Biochemist: The target is hemerythrin from Planctomycetota: MQPNEQDRPSAVLKAEHQVILRVLCVLDKLADRIEQGGEFPQKPLAQCVKFFRLFADACHHAKEEDLLFPVLESRGIPRDGGPIGVMLYEHQVARGLTRDMADALNAVGADAGAQSRFLRAARQYHELLTQHIFKEDNVLFNMGDRVLNPEDQSTMASRFCEVNCRVFEGKRREELSRIADDLESDCGDA

The starting minibinder is: MSPEDQRRFERLLRRAIALFMELHRLDRAIRRSRSGRLRRALRRAQRESFRLNEEVDRGQRELQER

Predicted complex (target, then binder):
């Protein structure tokens, strides 16, 4: 695989989607165990929510919202009534669901309904993000690569590096990505 | 780039936008219904997205080789 292709904004975002999908799979498996009568796994679930808030939202969606989508719109991919509006709306719904999961986690032990609220938010989040990622990876980002010129791509790649170098609640992007590895190691034995 | 090439590109872009919106509508409909017909329609639209991508990629390779 050539280095320039891996640095392209769409390739960076698609690679991040693979990490997000791994954590979504872990979330879904943990939700299954809870529904089957297992104990509520507070610590792994908190790590999932941390990953979604920071890696998926503060880092990944920020690059899309602040850098990619505005340029796609300027190159003719519509916002209102079109793909960009759909993506922005789904980001807001996803952000609300991660907030709902975090709030439910904080209420476990003090509020009898908290576990059910967490499960509903987790299942909705998994379903939403899985289809959201499909539309981005297989349609939107491919359209984007065809409307963006080389200068758009080069400038955006530089701006992506700036976001990727930020610290998110004391964690670097690579540390957040490692959460996926840790979750799979701990949960893959079941 | 010829005027015909530009019109072809614009048609392909409009098709991709329409396909995106169709995938979105099907996804929403499947969540409300457990219809096998809707799931098959979604899979057909997904396959069309792969064919459309290949058509665009081939066209771009041909233009770059001229």
């Amino acid at each position: 695989m050539q280095p320039n292709e891996q640095d392209r904004p769409s390739a960076v975002l698609k690679a991040e989607h693979q990490v997000i999908l791994r954590v979504l799979c872990v979330l879904d498996k943990l939700a299954d165990r809870i529904e089957q009568g297992g104990e509520f796994p507070q610590k792994p679930l908190a790590q999932c929510v941390k990953f979604f808030r920071l890696f998926a939202d503060a880092c990944h969606h920020a690059k899309e919202e602040d850098l990619l989508f505005p340029v796609l719109e300027s190159r003719g991919i519509p916002r209102d009534g079109g793909p960009i509006g759909v993506m922005l709306y789904e980001h807001q719904v996803a952000r609300g669901l991660t907030r709902d999961m975090a709030d439910a986690l904080n209420a476990v032990g003090a509020d009898a309904g908290a576990q059910s609220r967490f499960l509903r938010a987790a299942r909705q989040y998994h379903e939403l993000l899985t289809q959201h990622i499909f539309k981005e990876d297989n349609v939107l980002f491919n359209m984007g690569d065809r409307v963006l010129n080389p200068e758009d791509q080069s400038t955006m790649a530089s701006r992506f590096c700036e976001v990727n170098c930020r610290v998110f609640e004391g964690k670097r992007r690579e540390e957040l990505s490692r959460i996926a590895d840790d979750l799979e190691s701990d949960c893959g034995d079941a | 780039m010829s005027p015909e090439d530009q019109r072809r590109f614009e048609r392909l872009l409009r098709r991709a936008i329409a396909l995106f919106m169709e995938l979105h509508r099907l996804d929403r409909a499947i969540r409300r219904s457990r219809s096998g017909r809707l799931r098959r329609a979604l899979r057909r639209a997904q396959r069309e997205s792969f064919r459309l991508n290949e058509e665009v990629d081939r066209g771009q390779r041909e233009l770059q080789e001229r």

Structural biologist: Every structure and binding outcome here comes from prediction, not measurement.

Biochemist: How does Phe50His, in the binder's second helix, compare with the starting design?

Structural biologist: It is predicted to bind more tightly and becomes the template. Histidine rests against the target's Phe134 as phenylalanine does, with a smaller, more polar ring. Binder Ile17 also gains contact with target Met143, but these small differences don't clearly explain the improvement.

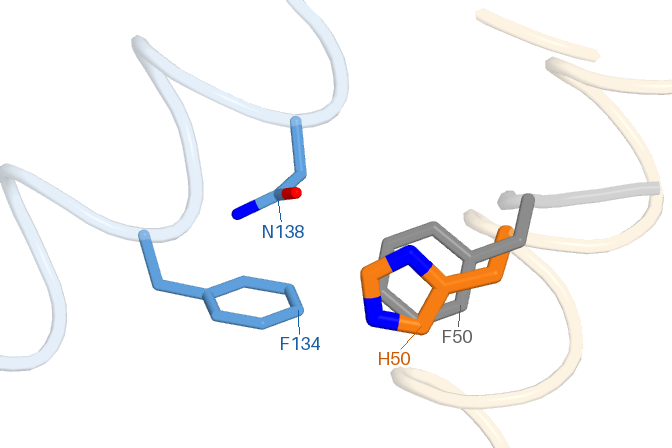
Phe50His near target Phe134 and Asn138, with the old side chain gray, the new one orange and target residues blue. In every panel, a dashed line is a polar contact in that particular model; some don't hold up in repeat predictions, and the text doesn't count them.

Biochemist: What does Phe20Tyr, in the first helix, do to binding?

Structural biologist: It greatly weakens predicted binding, and the complex can no longer be modelled with confidence. Phe20 nestles among the target's Pro83, Val86, Met87, Lys135, Val139 and Leu140. That mostly nonpolar pocket probably has neither room nor a hydrogen-bonding partner for tyrosine's hydroxyl.

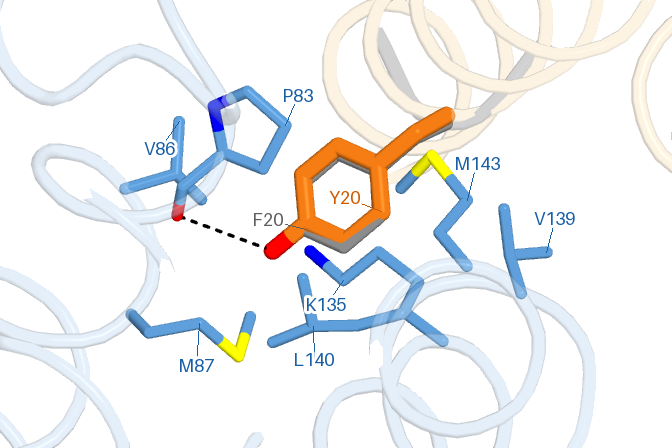
Phe20Tyr with target Pro83, Val86, Met87, Lys135, Val139, Leu140 and Met143.

Biochemist: Up, down or flat for Ala16Val, a turn earlier?

Structural biologist: Down, by prediction. Both side chains touch the target's Met143, but with valine, binder Leu23 loses target Phe134 and binder Gln46 loses its hydrogen bond to target Gln131. A new salt bridge from binder Asp27 to target Lys135 doesn't rescue it. The branched side chain may nudge the helix out of its seat.

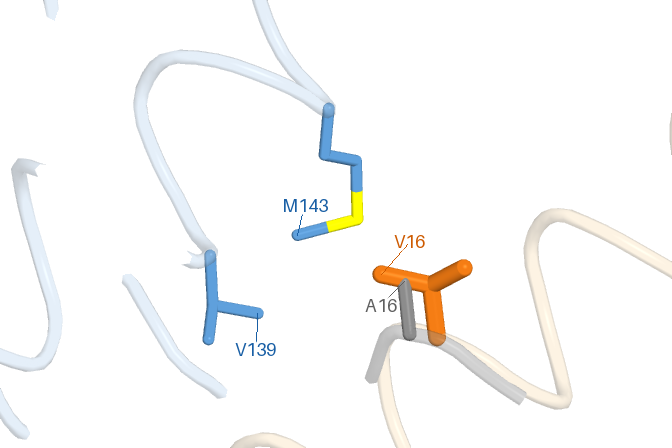
Ala16Val with target Val139 and Met143.

Biochemist: How does the Leu23Asn mutant bind relative to the template?

Structural biologist: Much more weakly, in the model. Leu23, on the first helix, lies against the target's Phe134 and Lys135. Asparagine keeps only Lys135, although the Asp27 salt bridge appears again. A short polar amide is likely a poor substitute for leucine against an aromatic ring.

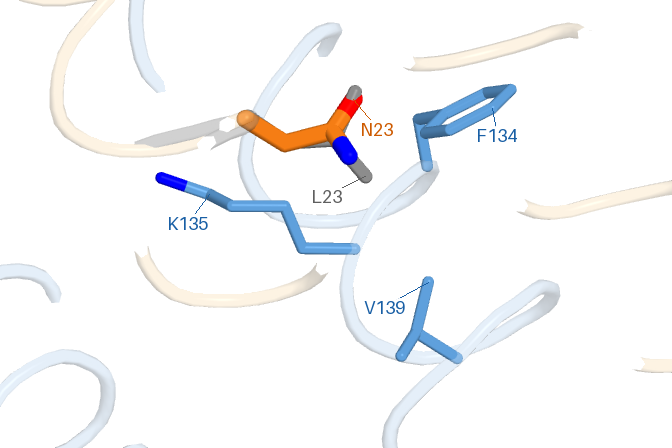
Leu23Asn with target Phe134, Lys135 and Val139.

Biochemist: What does Leu23Glu do at that same position?

Structural biologist: It sharply weakens predicted binding. Glutamate loses both of leucine's partners and only grazes target Val139. Other contacts shift: binder Gln60 gains a hydrogen bond to the backbone of target Arg146, while binder His24 loses one to target Glu90. Both replacements suggest that this spot needs a hydrophobic side chain, even with a lysine nearby.

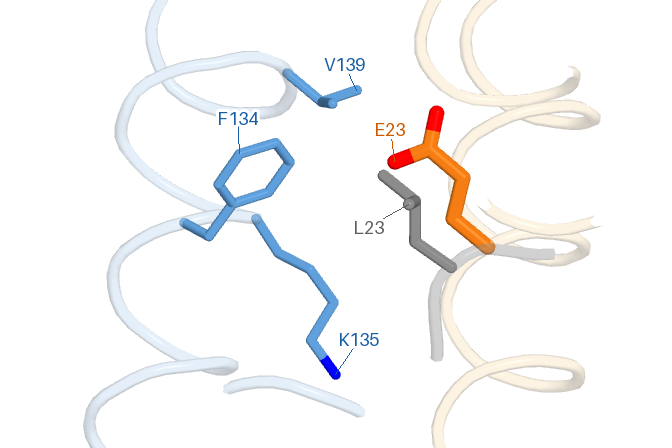
Leu23Glu with target Phe134, Lys135 and Val139.

Biochemist: Which way does binding go with Asn53Ile, on the second helix?

Structural biologist: The prediction goes down. Asn53 hydrogen-bonds to the target's Asn142 and to the backbone of its Asn138. Isoleucine still touches Asn142, but its hydrocarbon side chain cannot make those bonds, which probably accounts for the decline. Binder Leu23 also slips off target Phe134.

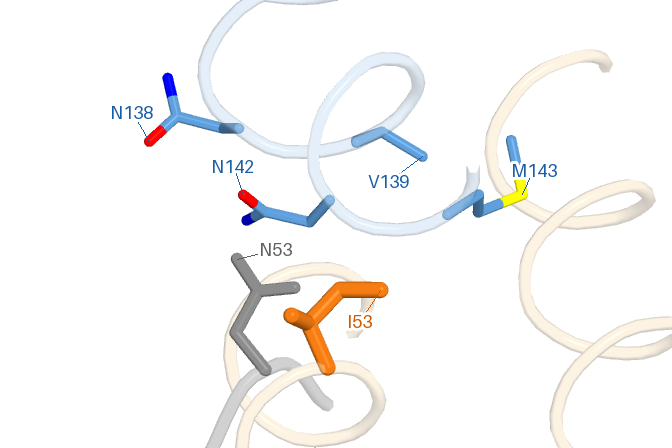
Asn53Ile with target Asn138, Val139, Asn142 and Met143.

Biochemist: How does Asn53Tyr compare with the template?

Structural biologist: It is expected to bind far more weakly. Tyrosine lies against target Asn142 without reproducing asparagine's hydrogen bonds, and binder Gln46 loses its bond to target Gln131. The hydroxyl presumably sits too far out on that bulky ring to stand in for the compact amide.

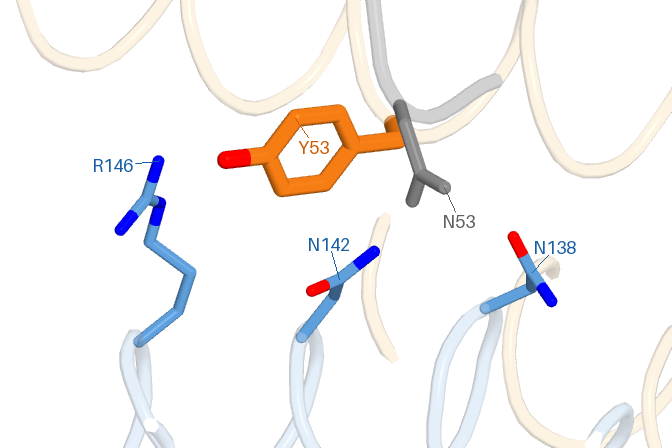
Asn53Tyr with target Asn138, Asn142 and Arg146.

Biochemist: What is the effect of Leu42Val, earlier in the second helix?

Structural biologist: It weakens predicted binding. Leucine only brushes the target's Gln131, and valine makes no consistent contact. Yet binder Gln46 loses target Gln131 and Phe134, and binder Arg31 comes close to the similarly charged target Lys135. The effect may be indirect, since valine is shorter and less suited to a helix.

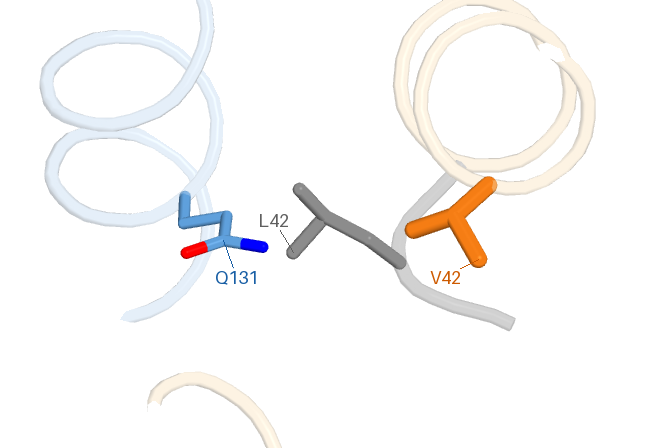
Leu42Val with target Gln131, the old binder overlaid on the new pose.

Biochemist: Up, down or flat for Asn53Arg?

Structural biologist: Down, as computed. Arginine loses the hydrogen bonds to target Asn138 and Asn142 and merely skims target Gln18 and Leu21, hinting at a shifted pose. Binder Phe9 and Ile17 also lose target Arg146 and Met143, respectively. Isoleucine, tyrosine and arginine all forfeit the same bonds, so asparagine's particular reach and geometry seem to matter.

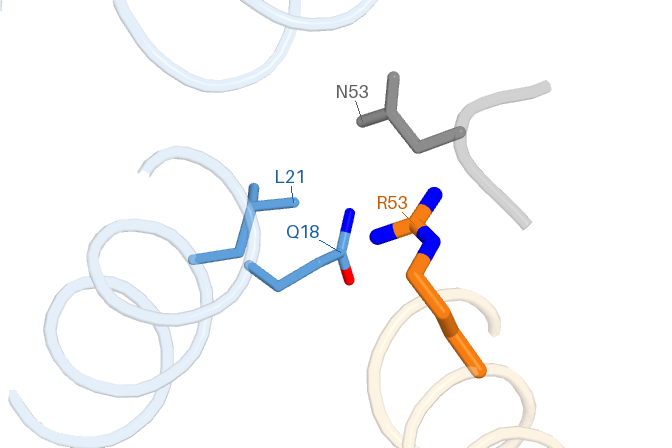
Asn53Arg with target Gln18 and Leu21, the old binder overlaid on the new pose.

Biochemist: How does the Asp27Asn mutant, altered in the first helix, bind?

Structural biologist: Far more tightly, by prediction, and it becomes the template, keeping His50. Asp27 touches the target's Gln131 but holds a negative charge near its Glu90. Asparagine keeps the Gln131 contact, drops the charge and hydrogen-bonds to target Lys135. Binder His24 now leans on that lysine instead of hydrogen-bonding to it, and binder Arg31 replaces Gln46 in bonding to target Gln131. Relief of repulsion is the likely benefit, as the Asp27 salt bridge in several earlier mutants never accompanies an improvement.

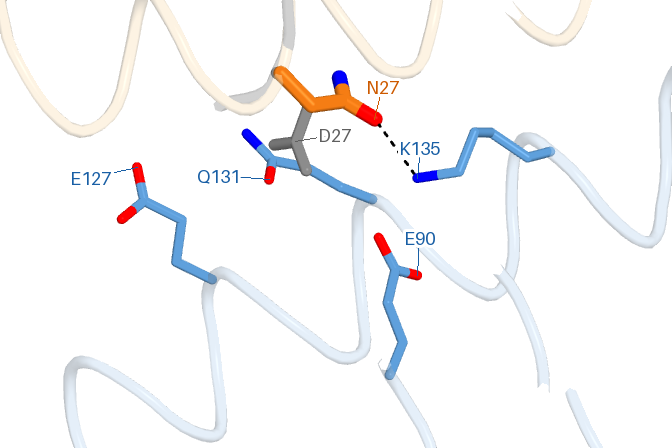
Asp27Asn with target Glu90, Glu127, Gln131 and Lys135.

Biochemist: What does Gln60Glu, late in the second helix, do to binding?

Structural biologist: Nothing notable; predicted binding holds steady, so the template keeps glutamine. Gln60 touches and hydrogen-bonds to the target's Arg146, whereas glutamate touches it and forms a salt bridge. At the edge of an interface, competition from water may leave a charged pair little advantage over a neutral one.

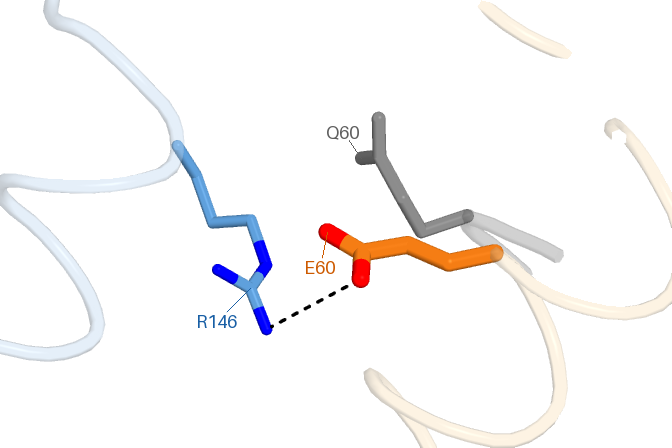
Gln60Glu with target Arg146.

Biochemist: Which direction does Met21Asp, on the first helix, take binding?

Structural biologist: Downward, in the prediction. Met21 spreads over the target's Gly82, Pro83 and Val86, where a loop enters a helix. Aspartate holds none of these contacts, and is probably too short and too polar to cover that nonpolar surface.

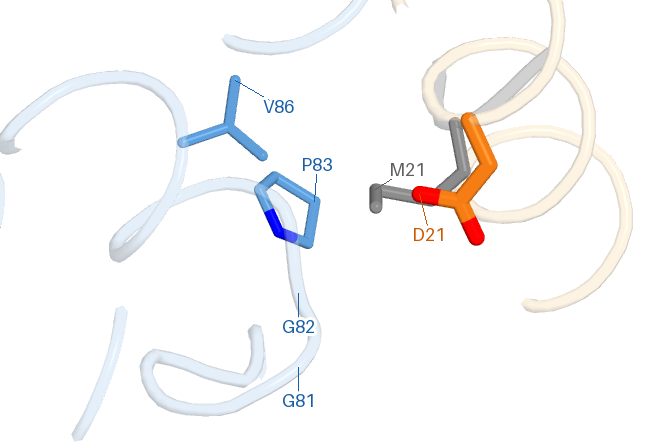
Met21Asp with target Gly81, Gly82, Pro83 and Val86.

Biochemist: How does Val56Thr, on the second helix, compare with the template?

Structural biologist: It is modelled to bind about equally well, and valine stays. Both residues rest against the target's Arg146. Threonine has nearly the same shape, with a hydroxyl replacing a methyl, so shape may count for more than polarity here.

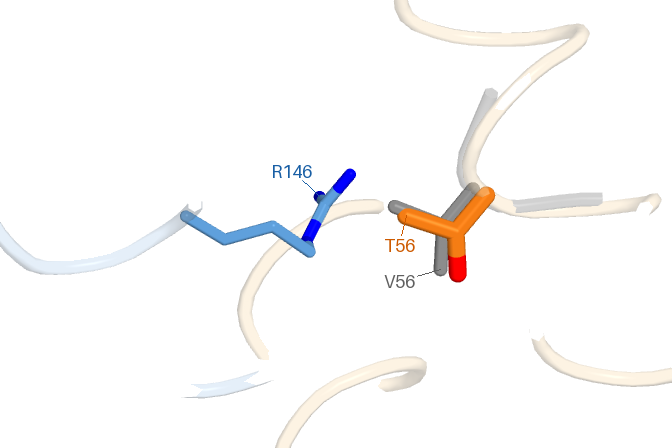
Val56Thr with target Arg146.

Biochemist: What happens with Ile17His, on the first helix?

Structural biologist: Predicted binding hardly changes, and the template keeps isoleucine. Histidine retains the target's Pro78 and Pro83 but loses its Met143. Binder Met21 loses target Pro83 and binder His24 its bond to target Glu90, while binder His50 regains contact with target Phe134. A ring can lie well against prolines, which may explain the tolerance.

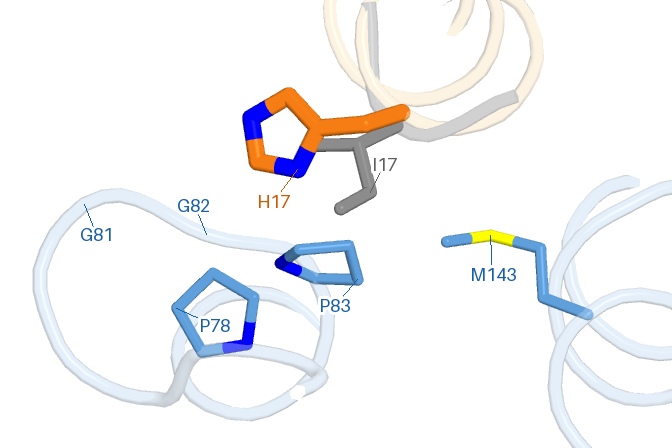
Ile17His with target Pro78, Gly81, Gly82, Pro83 and Met143.

Biochemist: Up, down or flat for Ala41Gly, in the second helix?

Structural biologist: Down, according to the prediction, so alanine stays. Neither residue has a lasting contact with the target, so the interface offers no explanation. Glycine makes a backbone more flexible and may destabilize the binder's helix.

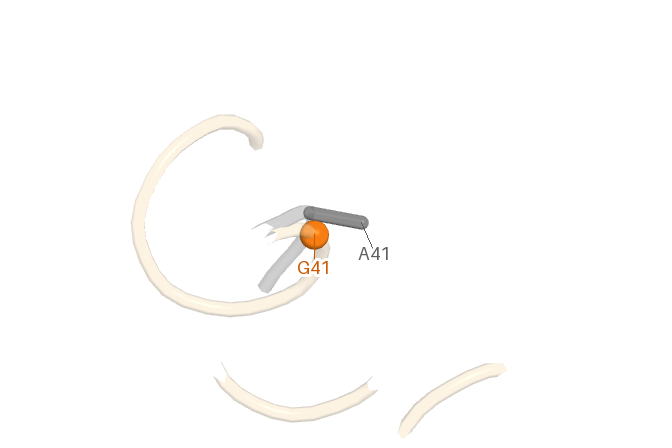
Ala41Gly, with no target residue close enough to be drawn.

Biochemist: Which design comes out best overall?

Structural biologist: The one carrying Phe50His/Asp27Asn. It has a confidently modelled interface and is predicted to bind far better than the starting design. Its sequence is: MSPEDQRRFERLLRRAIALFMELHRLNRAIRRSRSGRLRRALRRAQRESHRLNEEVDRGQRELQER

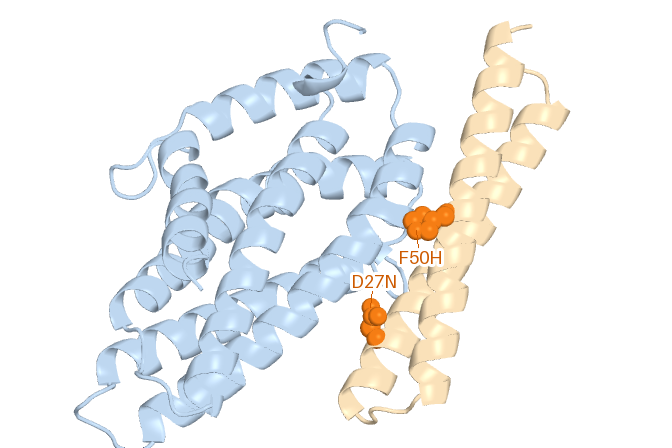
The final complex, with the target pale blue, the binder pale orange and the side chains changed by Phe50His/Asp27Asn as orange spheres.

Biochemist: So what does this target want from a binder?

Structural biologist: The predictions favor a nonpolar face on the binder's first helix. Phe20 fills the pocket around target Val86, Met87, Val139 and Leu140, Leu23 covers target Phe134, and Met21 covers target Pro83. Beside target Met143, the small Ala16 does better than valine.

Around that core, they favor neutral amides: binder Asn27 beside target Glu90 and Lys135, and binder Asn53 hydrogen-bonding to target Asn142 and the Asn138 backbone. Histidine is preferred to phenylalanine at binder position 50, for reasons that remain unclear. Positions 17, 56 and 60 tolerate histidine, threonine and glutamate, respectively, without gain.

The changes to avoid in the binder, on these predictions, are a hydroxyl on Phe20, short polar or acidic residues in place of Met21 or Leu23, a negative charge at 27 and larger side chains at 53. Leu42 and Ala41 are also worth keeping, probably because they support the helix that presents the contacts.